# Exploring a minibinder for Pseudomonas aeruginosa acylphosphatase

The target is acylphosphatase from Pseudomonas aeruginosa.

Target sequence: MARICLHAYVGGRVQGVGFRQATREEADRLELDGWVRNLDDGRVEVVWEGEEDRAKALERWLGRGPRHAEVSAVEVEQMPLQGIAGFVVRR

Starting binder sequence: MKKSKSIIINKKGYTFTLRKEYEEKKGKPTYKYTISVKKKGKTYLITEAKNKKEAIKKFLELVKKA

The predicted pose of the binder on its target:
């Protein structure tokens, strides 16, 4: 099974709505490693890695976000494996 | 090594996705550009574009029409 790493920028009404915590919970459910953080420009940045089908499932989830988020755009790029253990909310 | 990029735009309940996939054919790197339009799990369009320029043009036209 292929392990891949993905990197995304999430735009919209995505800060102050529990997005980072919801992302961590979904990543844990999908058994993905990585991190999520807010950016100064109002976007959310996410890096995650794990089994390909599960990594793609989180990508689809980011397009929707938690209940109170309004995701307008997601930019995703595959990148080399980072060797991250666990999934954390970064500052 | 496979490399990909995606741009996803949500507008008026539609999800517009432009996906760029890097692949090697006969030792030569190539790119495949796929555009999809979905709403509530239903797919309205899946198509491939010839190149990056046409992919971006078609993608933006679809988003603008919504």
């Amino acid at each position: 099974m292929a392990r891949i790493c993905l990197h995304a920028y999430v735009g919209g009404r995505v800060q102050g709505v529990g997005f980072r915590q919801a992302t961590r919970e979904e990543a844990d459910r999908l058994e993905l490693d990585g991190w999520v953080r807010n950016l100064d420009d109002g976007r959310v940045e996410v890096v995650w890695e794990g089994e390909e089908d599960r990594a793609k499932a989180l990508e689809r989830w980011l397009g929707r976000g938690p209940r109170h988020a309004e995701v307008s755009a997601v930019e995703v790029e595959q990148m080399p494996l980072q060797g991250i253990a666990g999934f954390v909310v970064r500052r | 090594m496979k490399k990909s990029k995606s741009i996803i735009i949500n507008k008026k309940g539609y999800t517009f996705t432009l996906r760029k996939e890097y692949e090697e054919k006969k030792g030569k790197p190539t790119y495949k550009y796929t555009i999809s339009v979905k709403k509530k799990g239903k797919t309205y369009l899946i198509t491939e574009a010839k190149n990056k320029k046409e992919a971006i043009k078609k993608f933006l036209e679809l988003v603008k029409k919504a």

Every structure and outcome here is a computed view of the interface, and none is a lab measurement.

## 1. S4Y and K5I

Q: In the binder's first strand, S4 forms a backbone hydrogen bond with target Q78, and K5 rests against target E77. Is predicted binding preserved, improved, or reduced following S4Y and K5I?

A: Improved. Y4 keeps the backbone bond, nestles against target L6, K56, E59 and Q78, and hydrogen bonds to E59. I5 only grazes target V76 and E77. The ring plausibly covers surface that serine cannot reach, though the mutations are not tested separately. Both enter the baseline.

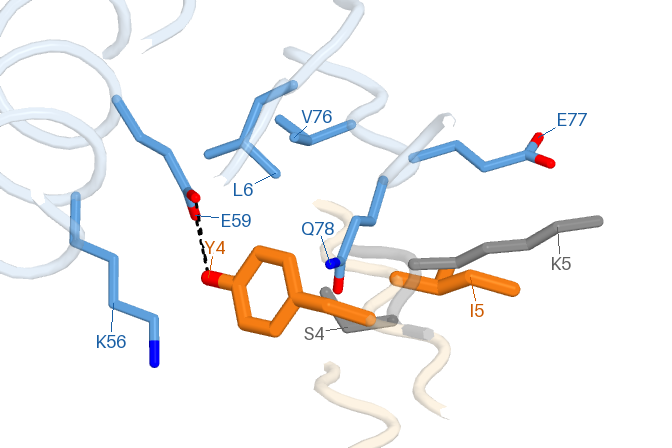
S4Y and K5I near target L6, K56, E59, E77 and Q78, with old side chains gray, new ones orange and target residues blue. Dashes in these pictures mark polar contacts in a single prediction; the description keeps to bonds found in a majority of the models.

## 2. Y4L and I7V

Q: Binder Y4 spans target L6, K56, E59 and Q78, while I7 brushes target V74. Is the Y4L, I7V variant likely to gain or lose affinity?

A: Likely to lose affinity. Both new residues make only faint contact. Binder K3 and I5 now pair with the backbone of target Q78 and V76, suggesting that the strand slips by one residue. The baseline stands.

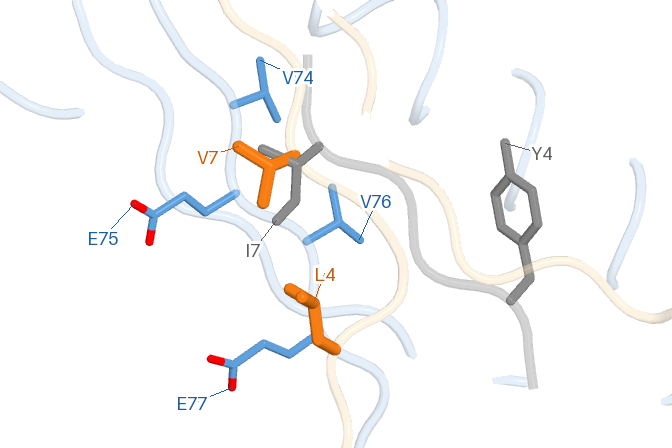
Y4L and I7V beside target V74, E75, V76 and E77, with the old binder overlaid on the new pose.

## 3. Y4R and E21D

Q: Binder Y4 hydrogen bonds to target E59, and E21, in the second strand, skims target K56. How do Y4R and E21D look for binding?

A: Poor; predicted binding deteriorates. R4 forms a salt bridge with target E59, but binder R19 loses its own, and D21 has no stable contact. R4 also sits near positively charged target K56, so repulsion may add to the cost of losing the ring. Neither mutation is kept.

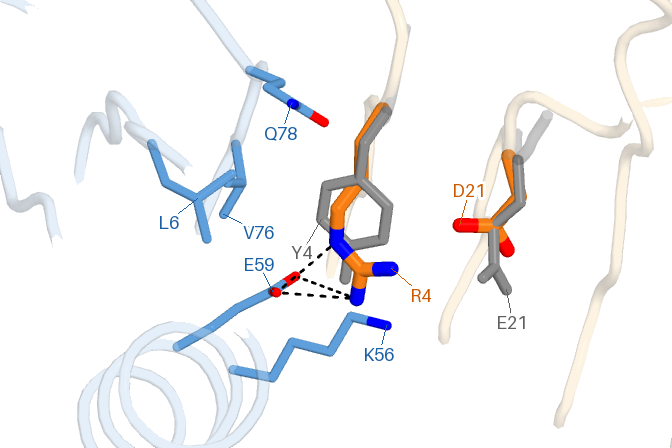
Y4R and E21D with target L6, K56, E59, V76 and Q78.

## 4. S6M

Q: Binder S6, in the first strand, hydrogen bonds to target E59 and lies against V76, pairing with its backbone. Does the S6M variant retain less predicted affinity than the baseline?

A: Yes, far less. The binder cannot be placed reliably, so its new contacts are unknown. Methionine cannot replace serine's hydroxyl and may be too long for the space. S6 stays.

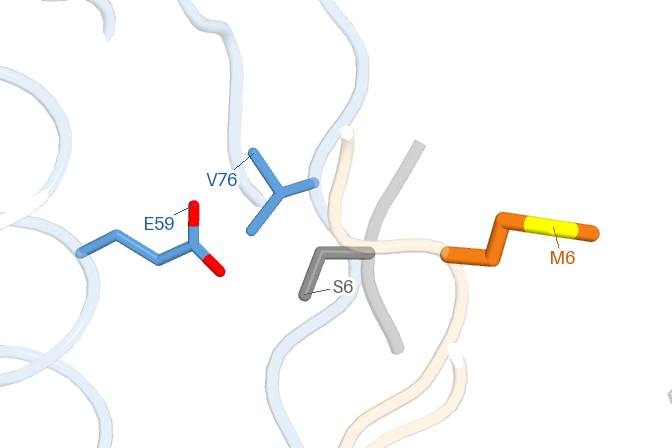
S6M overlaid on the earlier design's pose, beside target E59 and V76.

## 5. I8N and N10S

Q: Further along that strand, binder I8 touches target E59 and V74. Binder N10 hydrogen bonds to the backbone of target G63 and V71 and pairs with S72. Is predicted binding preserved, improved, or reduced following I8N and N10S?

A: Greatly reduced, with no dependable bound structure. Asparagine removes a hydrophobic side chain, and serine may be too short for N10's hydrogen bonds. Either could be responsible, and both are dropped.

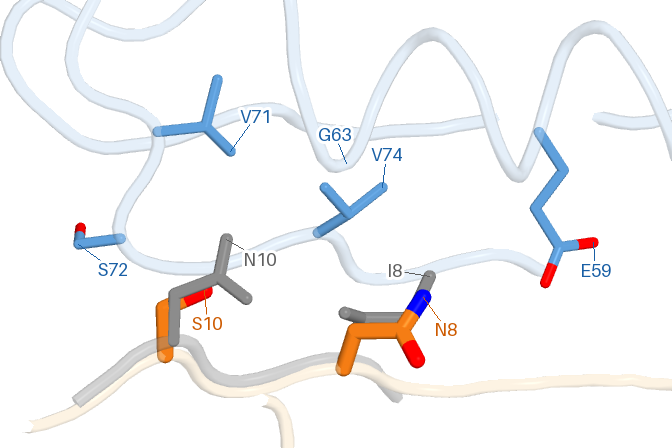
I8N and N10S overlaid on the earlier pose, near target E59, G63, V71, S72 and V74.

## 6. I8L

Q: Binder I8 lies between E59 on the target's helix and V74 on its strand. Is the I8L variant likely to gain or lose affinity?

A: Likely to gain affinity. L8 keeps the packing and backbone bond with target V74 and meets G63 in place of E59, although binder S6 loses its packing against target V76. Leucine branches further from the backbone, which may suit the space beside a glycine. I8L joins the baseline.

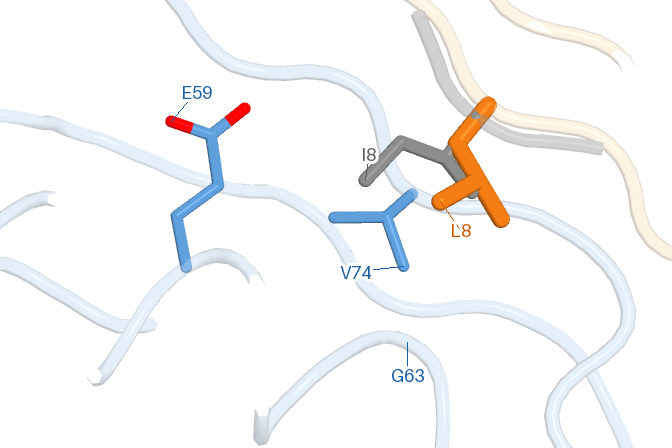
I8L with target E59, G63 and V74.

## 7. K2R, S6N, L8R and I9Y

Q: Binder S6 bonds to target E59 and V76, and L8 sits against target G63 and V74. Binder K2 grazes target Q78, while I9 skims target S72 and A73. How do K2R, S6N, L8R and I9Y look for binding?

A: Very poor; predicted binding deteriorates sharply, and no reliable arrangement emerges. A charge in leucine's hydrophobic spot is one suspect and crowding at position 6 another, but their effects cannot be separated. None is kept.

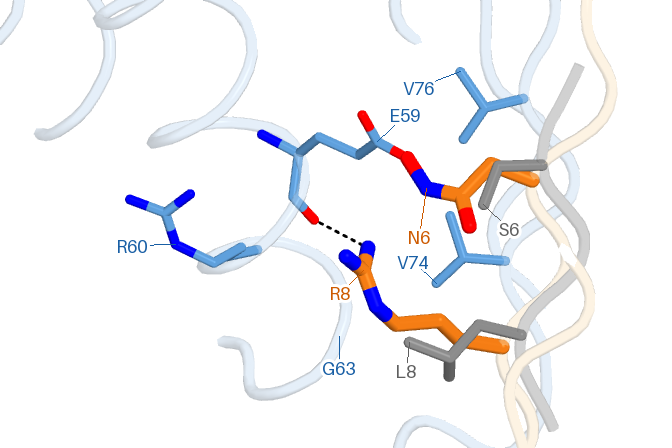
L8R and S6N with target E59, R60, G63, V74 and V76.

## 8. L8W

Q: Binder L8 fits against target G63 and V74. Does the L8W variant retain less predicted affinity than the baseline?

A: Yes, far less, and the binder's placement becomes uncertain. Tryptophan is also hydrophobic, so the likely problem is bulk: its rigid rings may not fit between the target's helix and strand. L8 stays.

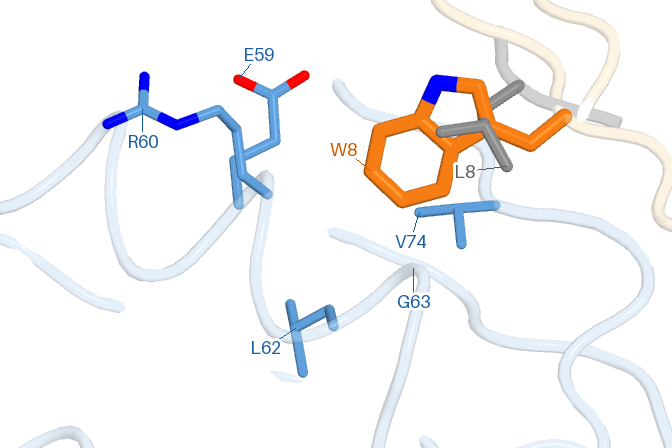
L8W among target E59, R60, L62, G63 and V74.

## 9. I5K and Y44K

Q: Binder I5 brushes target V76 and E77, while Y44, in the fourth strand, has no consistent target contact. Is predicted binding preserved, improved, or reduced following I5K and Y44K?

A: Improved. The restored K5 lies against target E77, and binder Y4 gains contact with target V76. K44 remains outside the interface. Lysine plausibly suits the acidic neighbor, though an indirect effect of Y44K is also possible. Both are carried forward.

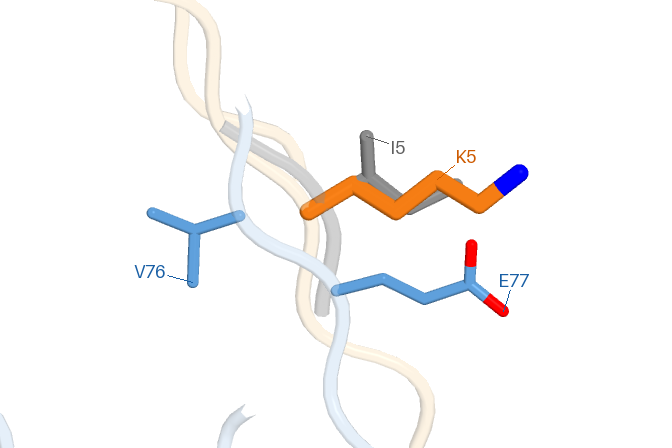
I5K beside target V76 and E77.

## 10. Y4F

Q: Binder Y4 contacts target L6, K56, E59, V76 and Q78, with a hydrogen bond to E59. Is the Y4F variant likely to gain or lose affinity?

A: Likely to lose affinity. F4 keeps most of the packing and the backbone pairing, but loses the E59 hydrogen bond, the K56 contact and an additional backbone bond to Q78. Only the hydroxyl is removed, which suggests that tyrosine's polar tip matters here. Y4 stays.

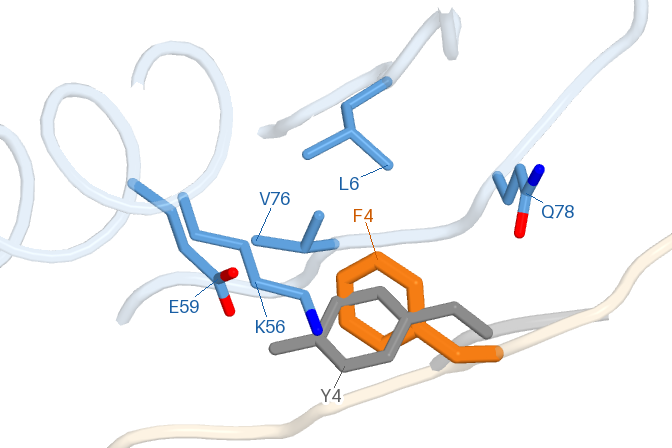
Y4F with target L6, K56, E59, V76 and Q78.

## 11. K5T and L8V

Q: Binder K5 touches target E77, and L8 touches target G63 and V74. How do K5T and L8V look for binding?

A: Poor; modelled binding weakens. T5 still meets target E77, but V8 retains only its backbone bond to target V74. Binder Y4 also loses its packing against target V76 and its extra bond to Q78. Valine is probably too short, and losing lysine's charge may contribute. The baseline holds.

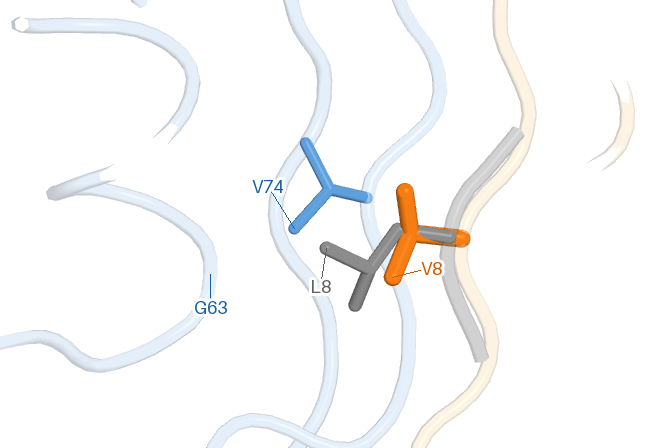
L8V beside target G63 and V74.

## 12. Y4L, K5F, I7M and R19Y

Q: Binder Y4 covers the patch around target L6 and E59, and K5 meets target E77. Binder I7 and R19 lightly touch target V74 and E59, respectively. Does the Y4L, K5F, I7M, R19Y variant retain less predicted affinity than the baseline?

A: Yes, far less. L4 stays paired with target Q78 this time and touches L6 and K56, but misses E59 and V76. F5 meets target E77, M7 remains peripheral, Y19 makes no lasting contact, and binder L8 loses target G63. Losing tyrosine probably explains part of the drop. All four mutations are discarded.

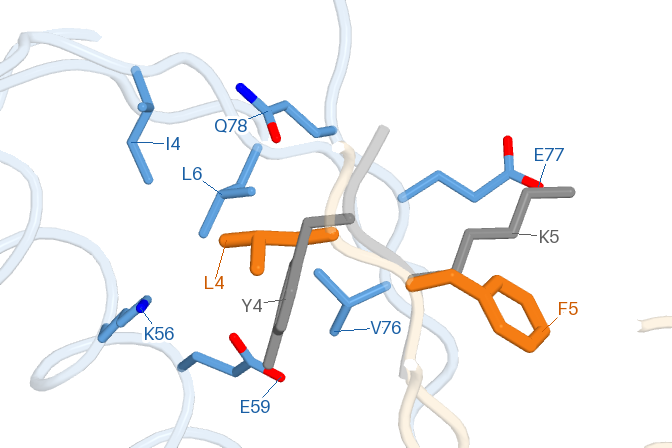
Y4L and K5F near target L6, K56, E59, V76, E77 and Q78.

## 13. K5R

Q: Binder K5 lies alongside target E77. Is predicted binding preserved, improved, or reduced following K5R?

A: Roughly preserved. R5 keeps that contact, and binder K3 settles against target Q78. Either long, positive side chain seems to suit the glutamate. The baseline keeps K5.

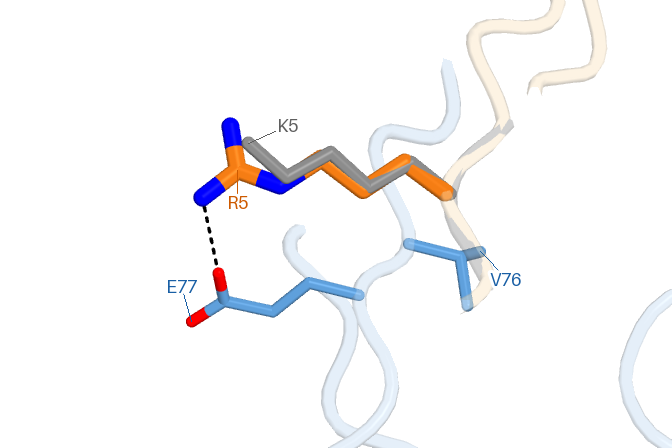
K5R with target V76 and E77.

## 14. K2R and N10R

Q: Binder K2, in the opening loop, grazes target Q78, and N10 bonds to the backbone of target G63, V71 and S72. Is the K2R, N10R variant likely to gain or lose affinity?

A: Likely to lose affinity. Both arginines reproduce the old contacts, so these do not explain the result. Elsewhere, binder Y4 loses target K56 and binder L8 loses target G63, perhaps reflecting a subtle shift in fit. Neither mutation is kept.

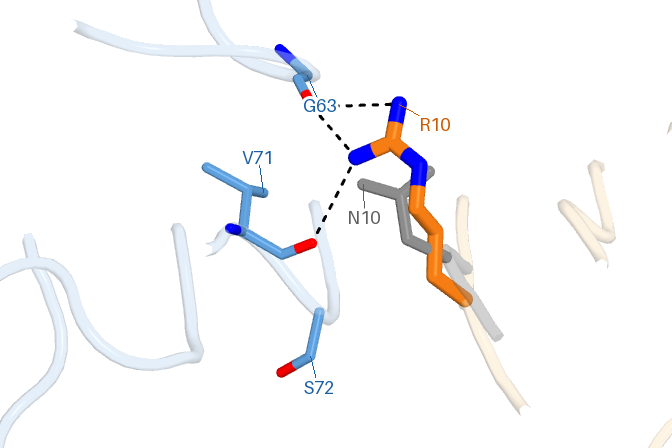
N10R with target G63, V71 and S72.

## 15. M1E, K3R, A49L and N51T

Q: Binder K3 skims target Q78. Binder M1 and N51, in loops, and A49, in the fourth strand, make no persistent target contact. How do M1E, K3R, A49L and N51T look for binding?

A: Promising: predicted binding improves. R3 still only skims target Q78, the other three stay off the interface, and binder Y4 loses its extra bond to Q78. The contacts do not explain the gain. All four enter the baseline.

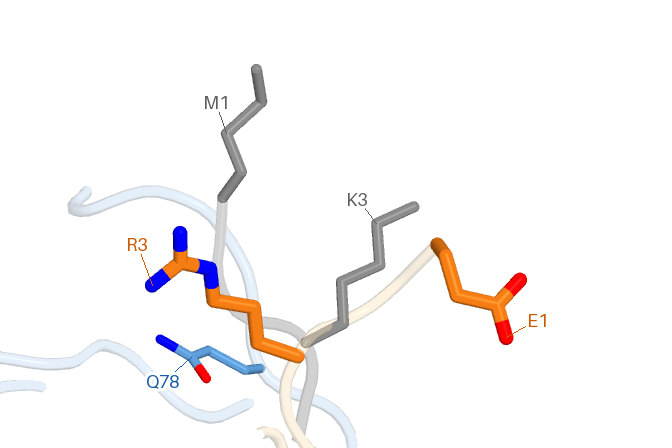
K3R and M1E with target Q78.

## 16. R3D and K5T

Q: Binder R3 brushes target Q78, and K5 rests against target E77. Does the R3D, K5T variant retain less predicted affinity than the baseline?

A: Yes, far less. D3 grazes target E77 and Q78, while T5 lies against both and hydrogen bonds to the backbone of target V76. Binder R19 regains its salt bridge with target E59. Removing positive charges and adding a negative one near E77 may outweigh these gains. The baseline is unchanged.

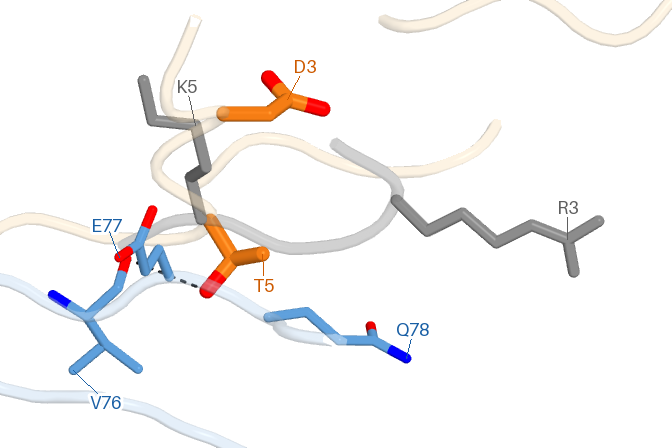
K5T and R3D beside target V76, E77 and Q78.

## What this target wants from a binder

The best design is variant 15, predicted to bind far better than the start. It carries M1E, K3R, S4Y, I8L, Y44K, A49L and N51T.

Final sequence: EKRYKSILINKKGYTFTLRKEYEEKKGKPTYKYTISVKKKGKTKLITELKTKKEAIKKFLELVKKA

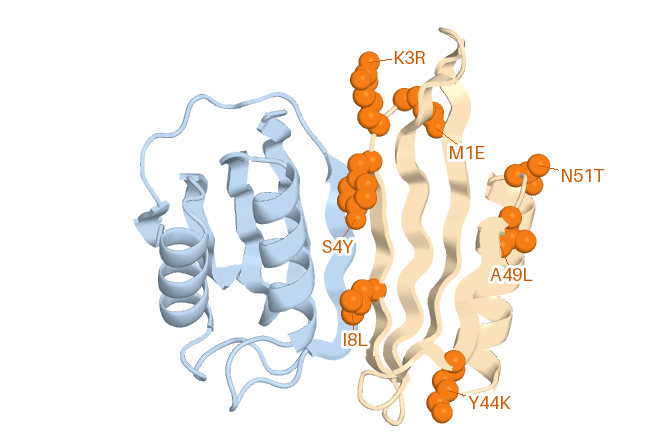
The final complex, with the target pale blue, the binder pale orange and side chains that differ from the start as orange spheres.

The predictions favor a binder strand that pairs with the target's own, with positions 4, 6, 8 and 10 bonding to the backbone of target Q78, V76, V74 and S72. The same binder residues also reach the target's helix.

At position 4 they favor tyrosine, whose ring covers the patch around target L6 while its hydroxyl reaches E59. Position 6 suits a small hydrogen bond donor, serine, also facing E59. Position 8 suits leucine, a medium hydrophobic side chain that fits against target G63 and V74. Asparagine is preferred at position 10, bonding to the backbone of target G63 and V71, though its replacements are only tested alongside other mutations. Position 5 takes lysine or arginine beside target E77.

The predictions disfavor losing the tyrosine or its hydroxyl, methionine at position 6 and tryptophan at position 8. Combined mutations also argue, less directly, against short, polar or charged residues at position 8 and against negative charge near target E77.